User: An arginine on one of the target's helices meets an aspartate, an asparagine and a serine of my antibody Fv. The target is the THUMP domain of ribosomal RNA large subunit methyltransferase K/L from Mannheimia succiniciproducens.

Target: TQYRALLWSRLSSRILLPIVKTKIYSDLDLYSAVVRQNWLAYFDERVRFLVDFNGTNREIRHTQFGAMRVKDGIVDYFERNGKARPNVDKDYPDIRIHAYLNRDDLVLSLDL

Starting Fv: VH: EVTLKESGPALVKPTQTLTLTCTFSGFSPGSPVMDFGWIRQPPGKALEWLANIGENDSKSYNPSLKNRLTISKDTSKNQVVLTMTNMDPVDTATYYCARLFARMFIVWGQGTMVTVSS VL: DIQMTQSPSSLSASVGDRVTITCLASEDIDDYLAWYQQKPGKAPKLLIYAAFYLQSGVPSRFSGSGSGTDYTLTISSLQPEDFATYYCQQNYNYPYTFGGGTKVEIK

Co-folded model of the target and the binder:
Amino acid sequence: TQYRALLWSRLSSRILLPIVKTKIYSDLDLYSAVVRQNWLAYFDERVRFLVDFNGTNREIRHTQFGAMRVKDGIVDYFERNGKARPNVDKDYPDIRIHAYLNRDDLVLSLDL
Amino acid sequence: EVTLKESGPALVKPTQTLTLTCTFSGFSPGSPVMDFGWIRQPPGKALEWLANIGENDSKSYNPSLKNRLTISKDTSKNQVVLTMTNMDPVDTATYYCARLFARMFIVWGQGTMVTVSS
Amino acid sequence: DIQMTQSPSSLSASVGDRVTITCLASEDIDDYLAWYQQKPGKAPKLLIYAAFYLQSGVPSRFSGSGSGTDYTLTISSLQPEDFATYYCQQNYNYPYTFGGGTKVEIK
């Protein structure tokens, strides 16, 4: 279903595949939500990625910090599964991870 | 809110195997990820990382000690266990367990001193 | 392995002084740096993570700065409870490694 939704989304100006929707009440909740997600269902460690983090709240006051937590969770997921860490590429990523934080509501999406 | 306490022998003879237990408490269901690590500190010297274990049972070891270390957990007892083989007087240190989160040690136990001598 | 060189190894200071402690990594660690405080007979306590961000409950007189290989912990106005040993730690790659420590003593 995710593959089929992605194919149909290619007819639009933006392709977003939502993969996590959760509430976060602390900076630790953000990391936990990311590291528990099954990233290998979507890409392997050879993919170059970039995290775009949008929004802030009382606990995640800087988007740069939010992006770093998401990056850390993804990298740690791969290392925990015995894989090499995937590389971040700010200029030519294969996959963008879109994080949107509205108050306590976090949505993580793949932006292909 | 999470607390950690190390237990094990205070004195170990050279060549023996050390087994240390870290008992954790104060967590609640649905809490943030519960990963753990072990760190040691020889008297008057710097901290040295030993091993980590993730809640999904993933493990990493300091490569300089990899052949001597085993980390495991027993969730039924709320315990993390470190085993270190072939102890030597240079392994005399305070051994700490700590809660690992996002590559850092956010909560530490009080430590247990292990002396290795004949 | 990434080696962490911490300086000075010790310093003497008075209450109210501004104290700076430096940490040099043998390669770029991309701000993956933590600072810990350790009082005698006690376990280390996390002060700063990701080079810049204060752990909950840490007073605002503590701050972190730097980039690449060079990082600094600053205490803007030293308090009696700040006399301790401070350690940096890189958490960029395994094995995680610590600096040699900086002992801050009362003058």
């Amino acid at each position: 279903t995710q593959y089929r939704a992605l194919l149909w989304s290619r007819l639009s100006s933006r392709i977003l595949l939502p993969i996590v929707k959760t509430k976060i009440y602390s900076d630790l909740d953000l990391y936990s939500a990311v590291v528990r997600q099954n990233w290998l269902a979507y890409f392997d460690e050879r993919v170059r990625f970039l995290v775009d983090f949008n929004g802030t709240n009382r606990e995640i006051r800087h988007t740069q910090f939010g992006a770093m937590r998401v990056k850390d969770g993804i990298v740690d997921y791969f290392e925990r599964n015995g894989k090499a860490r995937p590389n971040v590429d700010k200029d030519y990523p294969d996959i963008r991870i879109h994080a949107y934080l509205n108050r306590d509501d976090l949505v993580l999406s793949l932006d292909l | 809110e999470v607390t950690l306490k190390e237990s094990g022998p205070a004195l170990v003879k050279p060549t023996q195997t050390l087994t240390l237990t870290c008992t954790f408490s104060g967590f609640s269901p649905g809490s943030p990820v519960m990963d753990f690590g072990w760190i040691r500190q020889p008297p008057g010297k710097a901290l040295e990382w030993l091993a980590n274990i993730g809640e999904n049972d993933s493990k990493s070891y300091n490569p300089s000690l990899k052949n001597r270390l085993t980390i495991s957990k027993d969730t039924s007892k709320n315990q993390v266990v470190l085993t270190m083989t072939n102890m030597d007087p240079v392994d005399t240190a305070t051994y700490y367990c700590a809660r690992l989160f996002a590559r850092m040690f956010i909560v530490w136990g009080q430590g247990t001193m292990v002396t290795v001598s004949s | 392995d990434i080696q962490m060189t911490q300086s000075p190894s010790s310093l003497s200071a008075s209450v109210g002084d501004r104290v700076t402690i430096t940490c040099l990594a043998s390669e770029d660690i991309d701000d993956y740096l933590a600072w810990y405080q350790q009082k005698p007979g006690k376990a280390p306590k996390l002060l700063i993570y990701a080079a810049f961000y204060l752990q909950s409950g840490v007073p605002s007189r503590f701050s972190g700065s730097g980039s690449g290989t060079d990082y600094t912990l600053t205490i803007s106005s030293l308090q009696p409870e700040d006399f301790a040993t401070y350690y940096c730690q890189q958490n960029y790659n395994y094995p995680y490694t610590f600096g040699g420590g900086t002992k801050v003593e009362i003058k």

What surrounds that arginine?

Model: Numbering sequentially along each chain, it is Arg80, which forms a salt bridge with heavy-chain Asp35. The mostly helical site also offers acidic Asp76 and Glu79, basic Arg36 and Arg85, and nonpolar surface at Leu28, Tyr31, Phe65 and Met68. All structures and effects on binding here are computed, not measured. Your starting Fv is the first reference.

User: What does heavy-chain D35E do?

Model: D35E scores far below the reference. Glutamate keeps the charge that pairs with target Arg80 but is one carbon longer, which may spoil the fit. The variant cannot be placed reliably on the target, so its contacts are unknown.

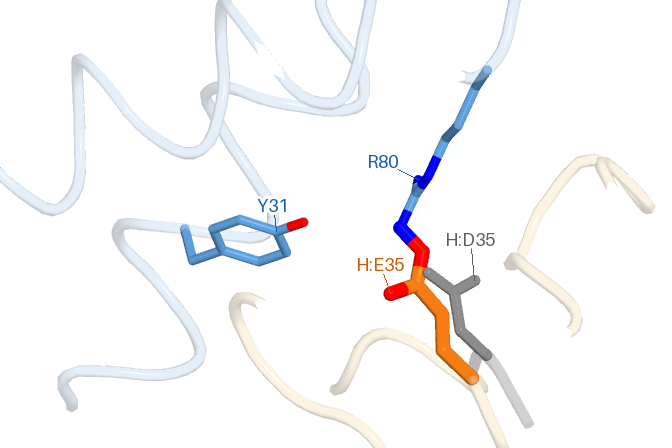
Heavy-chain D35E, with the old side chain gray, the new one orange, and target Tyr31 and Arg80 blue. In every panel, a dashed line is a polar contact in that particular model; the discussion ignores those that don't recur across predictions.

User: And heavy-chain S31R?

Model: S31R scores about level with the reference and is not kept. Serine and arginine both hydrogen-bond to target Arg36 through their backbone, so the side chain probably matters little.

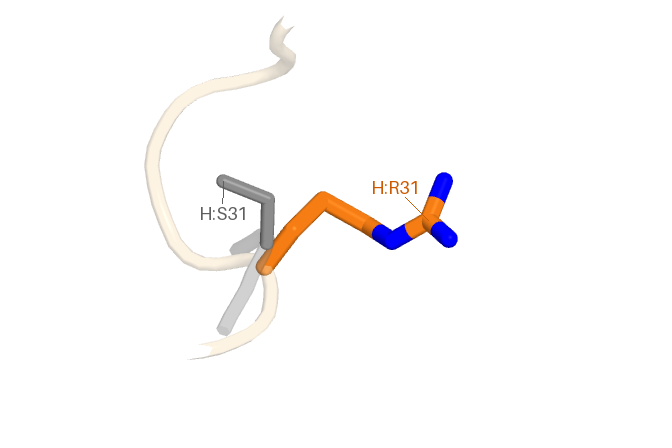
Heavy-chain S31R, with no target residue near enough to draw.

User: How about heavy-chain R103D?

Model: This variant lands far below the reference. Heavy-chain Arg103 forms salt bridges with target Asp76 and Glu79, despite lying near Arg85. Aspartate would plausibly repel both acids, though there is no dependable structure to show it.

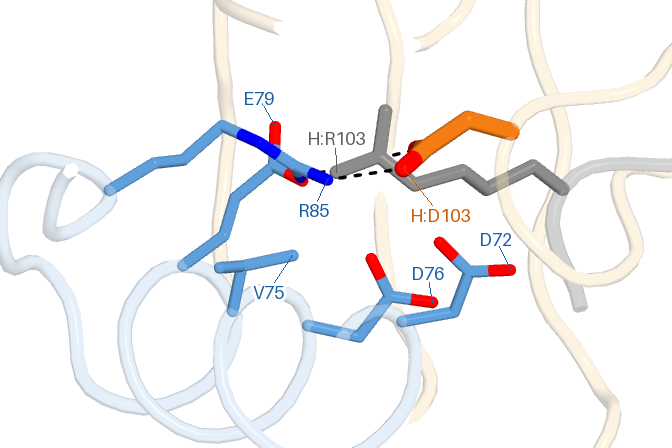
Heavy-chain R103D with target Asp76, Glu79 and Arg85.

User: What happens with heavy-chain G54Y?

Model: G54Y scores far above the reference and takes its place. The CDR-H2 glycine has no stable contact, whereas tyrosine lies against target Arg80, and heavy-chain Ser58 gains a hydrogen bond to that arginine's backbone. An aromatic ring suits arginine's flat, charged end, which may explain the gain.

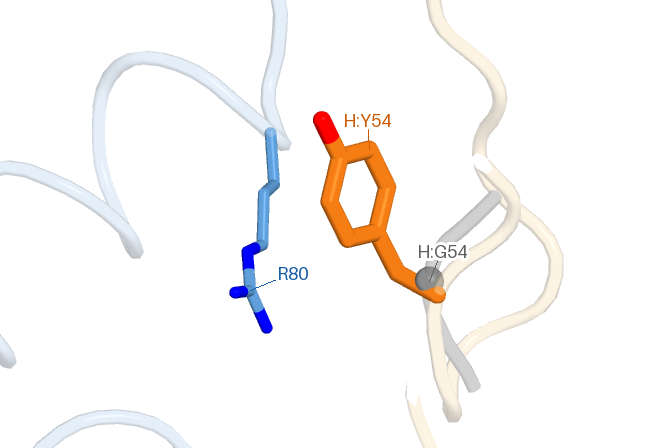
Heavy-chain G54Y beside target Arg80.

User: And heavy-chain D35L?

Model: D35L falls far below the new reference, with no trustworthy placement. Leucine is close to aspartate in size but cannot form the salt bridge to target Arg80. Together with D35E, this suggests that both charge and length matter.

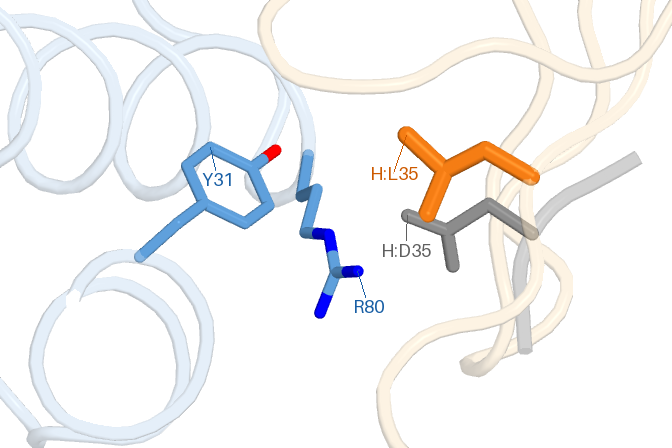
Heavy-chain D35L near target Tyr31 and Arg80.

User: What about heavy-chain R103I/light-chain Y92A?

Model: The pair scores far below the reference. Isoleucine gives up the salt bridges to target Asp76 and Glu79, only grazing Asp76. Light-chain Tyr92 rests against target Arg85 and hydrogen-bonds to it through the backbone, while alanine hardly reaches it. A new hydrogen bond from light-chain Tyr96 to target Glu79 evidently fails to compensate. Either change could account for the drop.

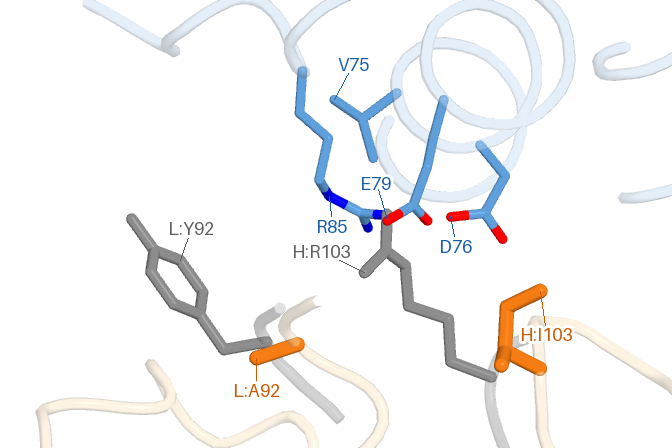
Heavy-chain R103I/light-chain Y92A with target Asp76, Glu79 and Arg85.

User: How does heavy-chain S58G/light-chain Y53F fare?

Model: It comes in below the reference. Glycine loses the serine's hydrogen bond to the backbone of target Arg80. Phenylalanine keeps the tyrosine's contact with target Phe65 but not Met68. These losses seem to outweigh a salt bridge gained between light-chain Asp30 and target Lys71, and packing gained between light-chain Tyr32 and target Asp72.

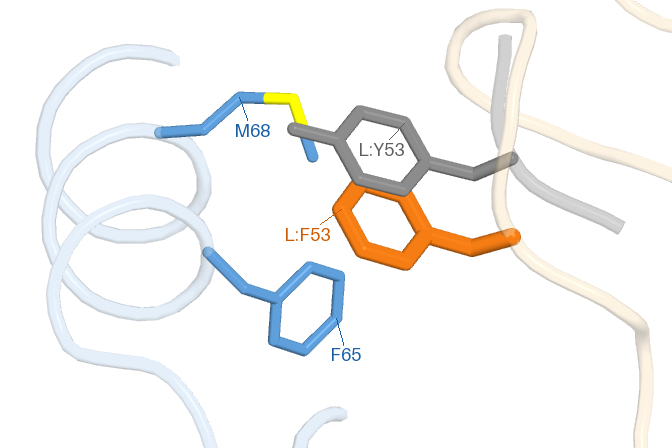
Light-chain Y53F beside target Phe65 and Met68.

User: And light-chain F52K/N93G?

Model: F52K/N93G scores above the reference, so both changes carry forward. Neither phenylalanine nor lysine at position 52 holds a lasting contact, and glycine trades the asparagine's hydrogen bond to target Arg85 for a faint touch. The contacts do not explain the gain or show which change supplies it.

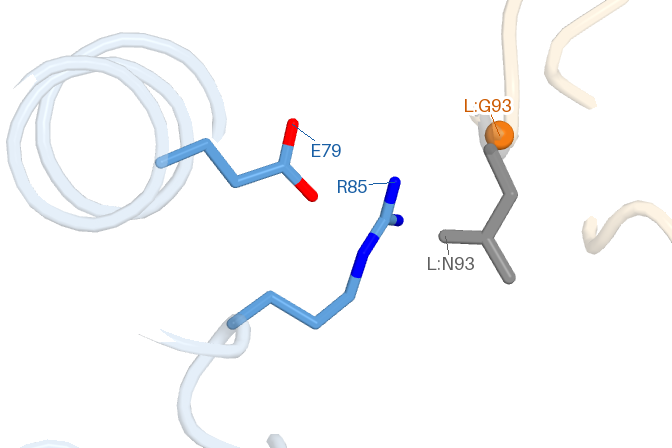
Light-chain N93G near target Glu79 and Arg85.

User: What does heavy-chain V33I/R103H do?

Model: That combination drops far below the reference. Heavy-chain Val33 sits against target Tyr31, Ser32 and Arg36, with a backbone hydrogen bond to Ser32. Isoleucine keeps only the Ser32 packing, and neighbouring heavy-chain Pro32 loses target Leu28. Histidine touches and hydrogen-bonds to target Asp76 but, being mostly neutral, replaces neither of the arginine's salt bridges. This variant alone cannot separate the two effects.

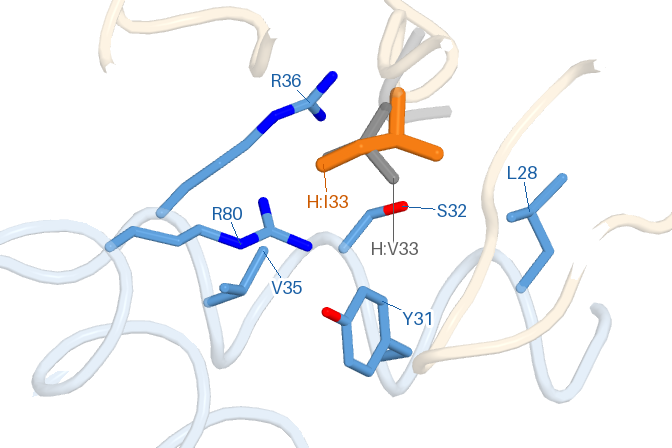
Heavy-chain V33I among target Leu28, Tyr31, Ser32 and Arg36.

User: And heavy-chain V33D/Y54P?

Model: V33D/Y54P scores far below the reference, and its position on the target is uncertain. Aspartate puts a charge where valine fits against target Tyr31, Ser32 and Arg36. Proline removes the ring covering target Arg80 and constrains the loop. Either could be costly.

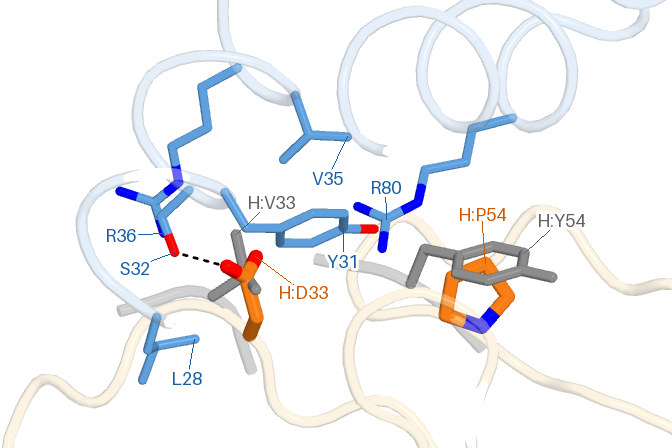
Heavy-chain V33D/Y54P with target Tyr31, Ser32, Arg36 and Arg80.

User: What about heavy-chain M104D?

Model: M104D scores above the reference and replaces it. Methionine only brushes target Arg69, and aspartate has no consistent contact. Elsewhere, heavy-chain Asn56 gains a hydrogen bond to the backbone of target Arg80, and the backbone of heavy-chain Ala102 gains one to the same arginine. Heavy-chain Phe101 and Arg103 lose packing against target Asp27 and Asp76, respectively. The benefit may be indirect, through loops settling around Arg80.

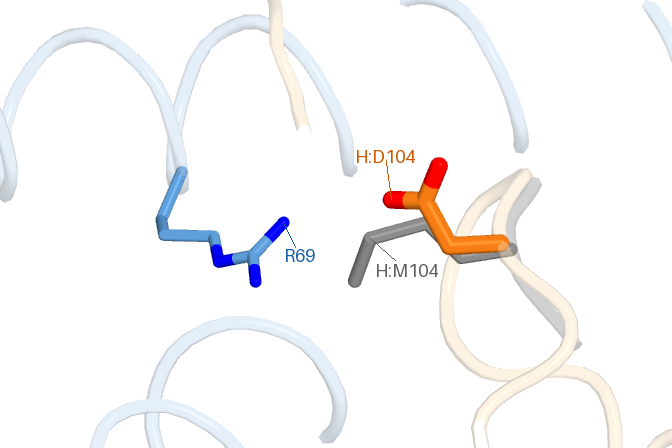
Heavy-chain M104D near target Arg69.

User: How does heavy-chain P32I compare?

Model: It roughly ties with the reference, so proline stays. Isoleucine retains the contact with target Leu28 and adds Asp29, while its backbone and that of heavy-chain Gly30 gain hydrogen bonds to target Arg36. These extra contacts bring no clear gain in predicted binding.

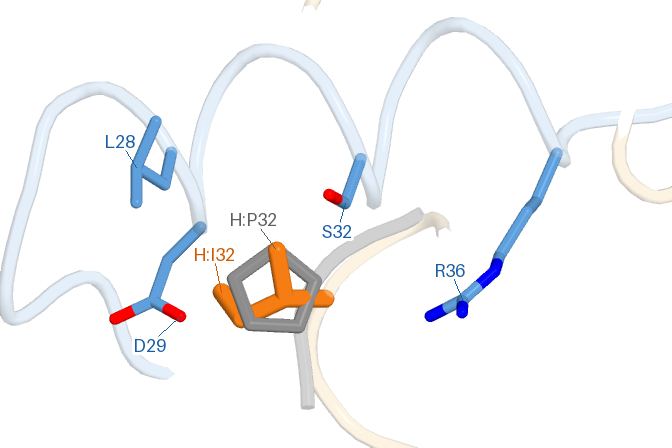
Heavy-chain P32I with target Leu28, Asp29 and Arg36.

User: And heavy-chain R103Y?

Model: R103Y ends up far below the reference. Tyrosine lies against target Asp72, Asp76 and Arg85 and hydrogen-bonds to the Asp76 backbone, but both salt bridges disappear. So do the bonds from heavy-chain Asn56 and Ala102 to target Arg80. Even with new light-chain hydrogen bonds to target Glu79 and Arg85, bulk seems a poor substitute for positive charge.

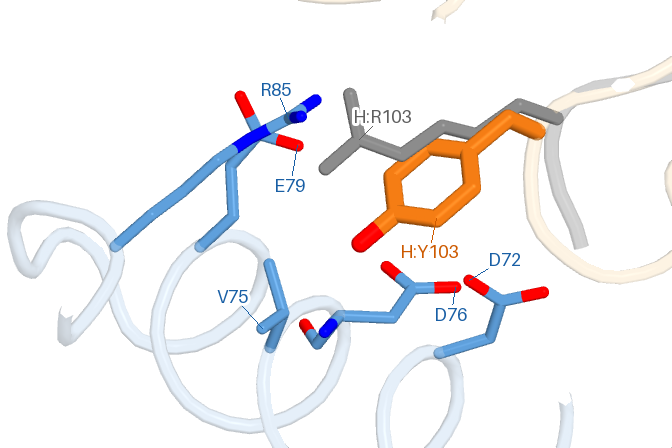
Heavy-chain R103Y among target Asp72, Asp76, Glu79 and Arg85.

User: What happens with heavy-chain R103G?

Model: R103G scores below the reference. Glycine scarcely meets target Asp76, and the same salt bridges and Arg80 hydrogen bonds are lost. The drop is milder than with tyrosine or aspartate, perhaps because glycine removes the attraction without adding ill-fitting bulk or a repelling charge.

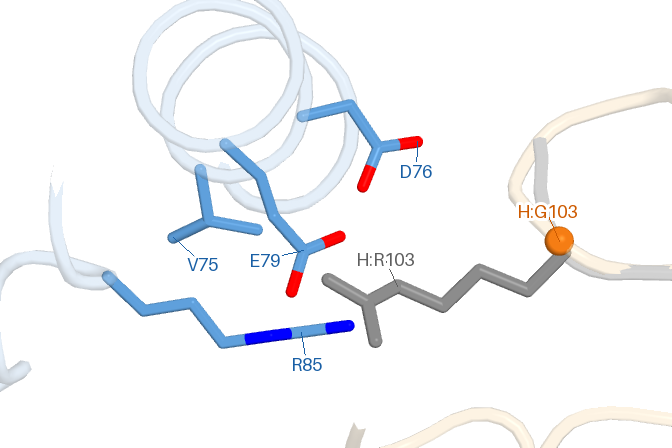
Heavy-chain R103G near target Asp76, Glu79 and Arg85.

User: And heavy-chain P32Q/V33I?

Model: P32Q/V33I is about even with the reference and is not adopted. Glutamine keeps proline's contact with target Leu28. Isoleucine holds target Tyr31 and Ser32 but loses the Arg36 contact and the hydrogen bond to Ser32, while heavy-chain Phe101 regains target Asp27. Isoleucine is tolerated here, which suggests that histidine is the larger problem in V33I/R103H.

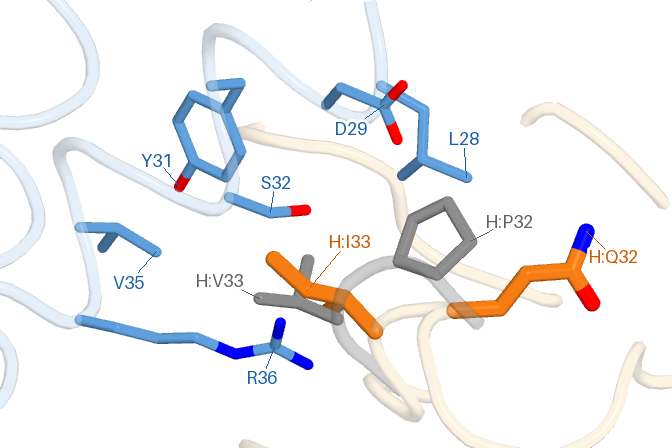
Heavy-chain P32Q/V33I with target Leu28, Tyr31, Ser32 and Arg36.

User: Which design is best overall?

Model: The one carrying heavy-chain G54Y/M104D and light-chain F52K/N93G. It scores far above the start, and its interface is predicted with confidence.

Final Fv: VH: EVTLKESGPALVKPTQTLTLTCTFSGFSPGSPVMDFGWIRQPPGKALEWLANIYENDSKSYNPSLKNRLTISKDTSKNQVVLTMTNMDPVDTATYYCARLFARDFIVWGQGTMVTVSS VL: DIQMTQSPSSLSASVGDRVTITCLASEDIDDYLAWYQQKPGKAPKLLIYAAKYLQSGVPSRFSGSGSGTDYTLTISSLQPEDFATYYCQQNYGYPYTFGGGTKVEIK

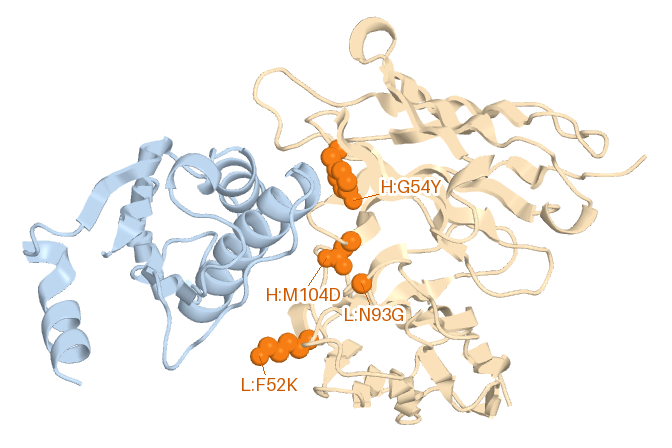
The final complex, with the target pale blue, the binder pale orange and side chains that differ from the start as orange spheres.

User: What does this target want from a binder?

Model: The predictions favor surrounding target Arg80 with a short acid at heavy-chain 35, an aromatic ring at 54, and hydrogen bonds from heavy-chain Asn56, Ser58 and the Ala102 backbone. They also favor arginine at heavy-chain 103, facing target Asp76 and Glu79, and aspartate over methionine at heavy-chain 104.

Around that core, nonpolar heavy-chain Pro32, Val33 and Phe101 cover target Leu28 and Tyr31, and heavy-chain Glu55 pairs with target Arg36. Light-chain Tyr49 and Tyr53 cover the target's Phe65 and Met68 patch, and light-chain Tyr92 meets target Arg85. Heavy-chain positions 31 and 32 appear tolerant.

The predictions argue against lengthening or neutralizing heavy-chain Asp35 and against replacing heavy-chain Arg103. Less certainly, because the evidence comes from paired changes, they disfavor an acid at heavy-chain 33, proline at 54 and glycine at 58.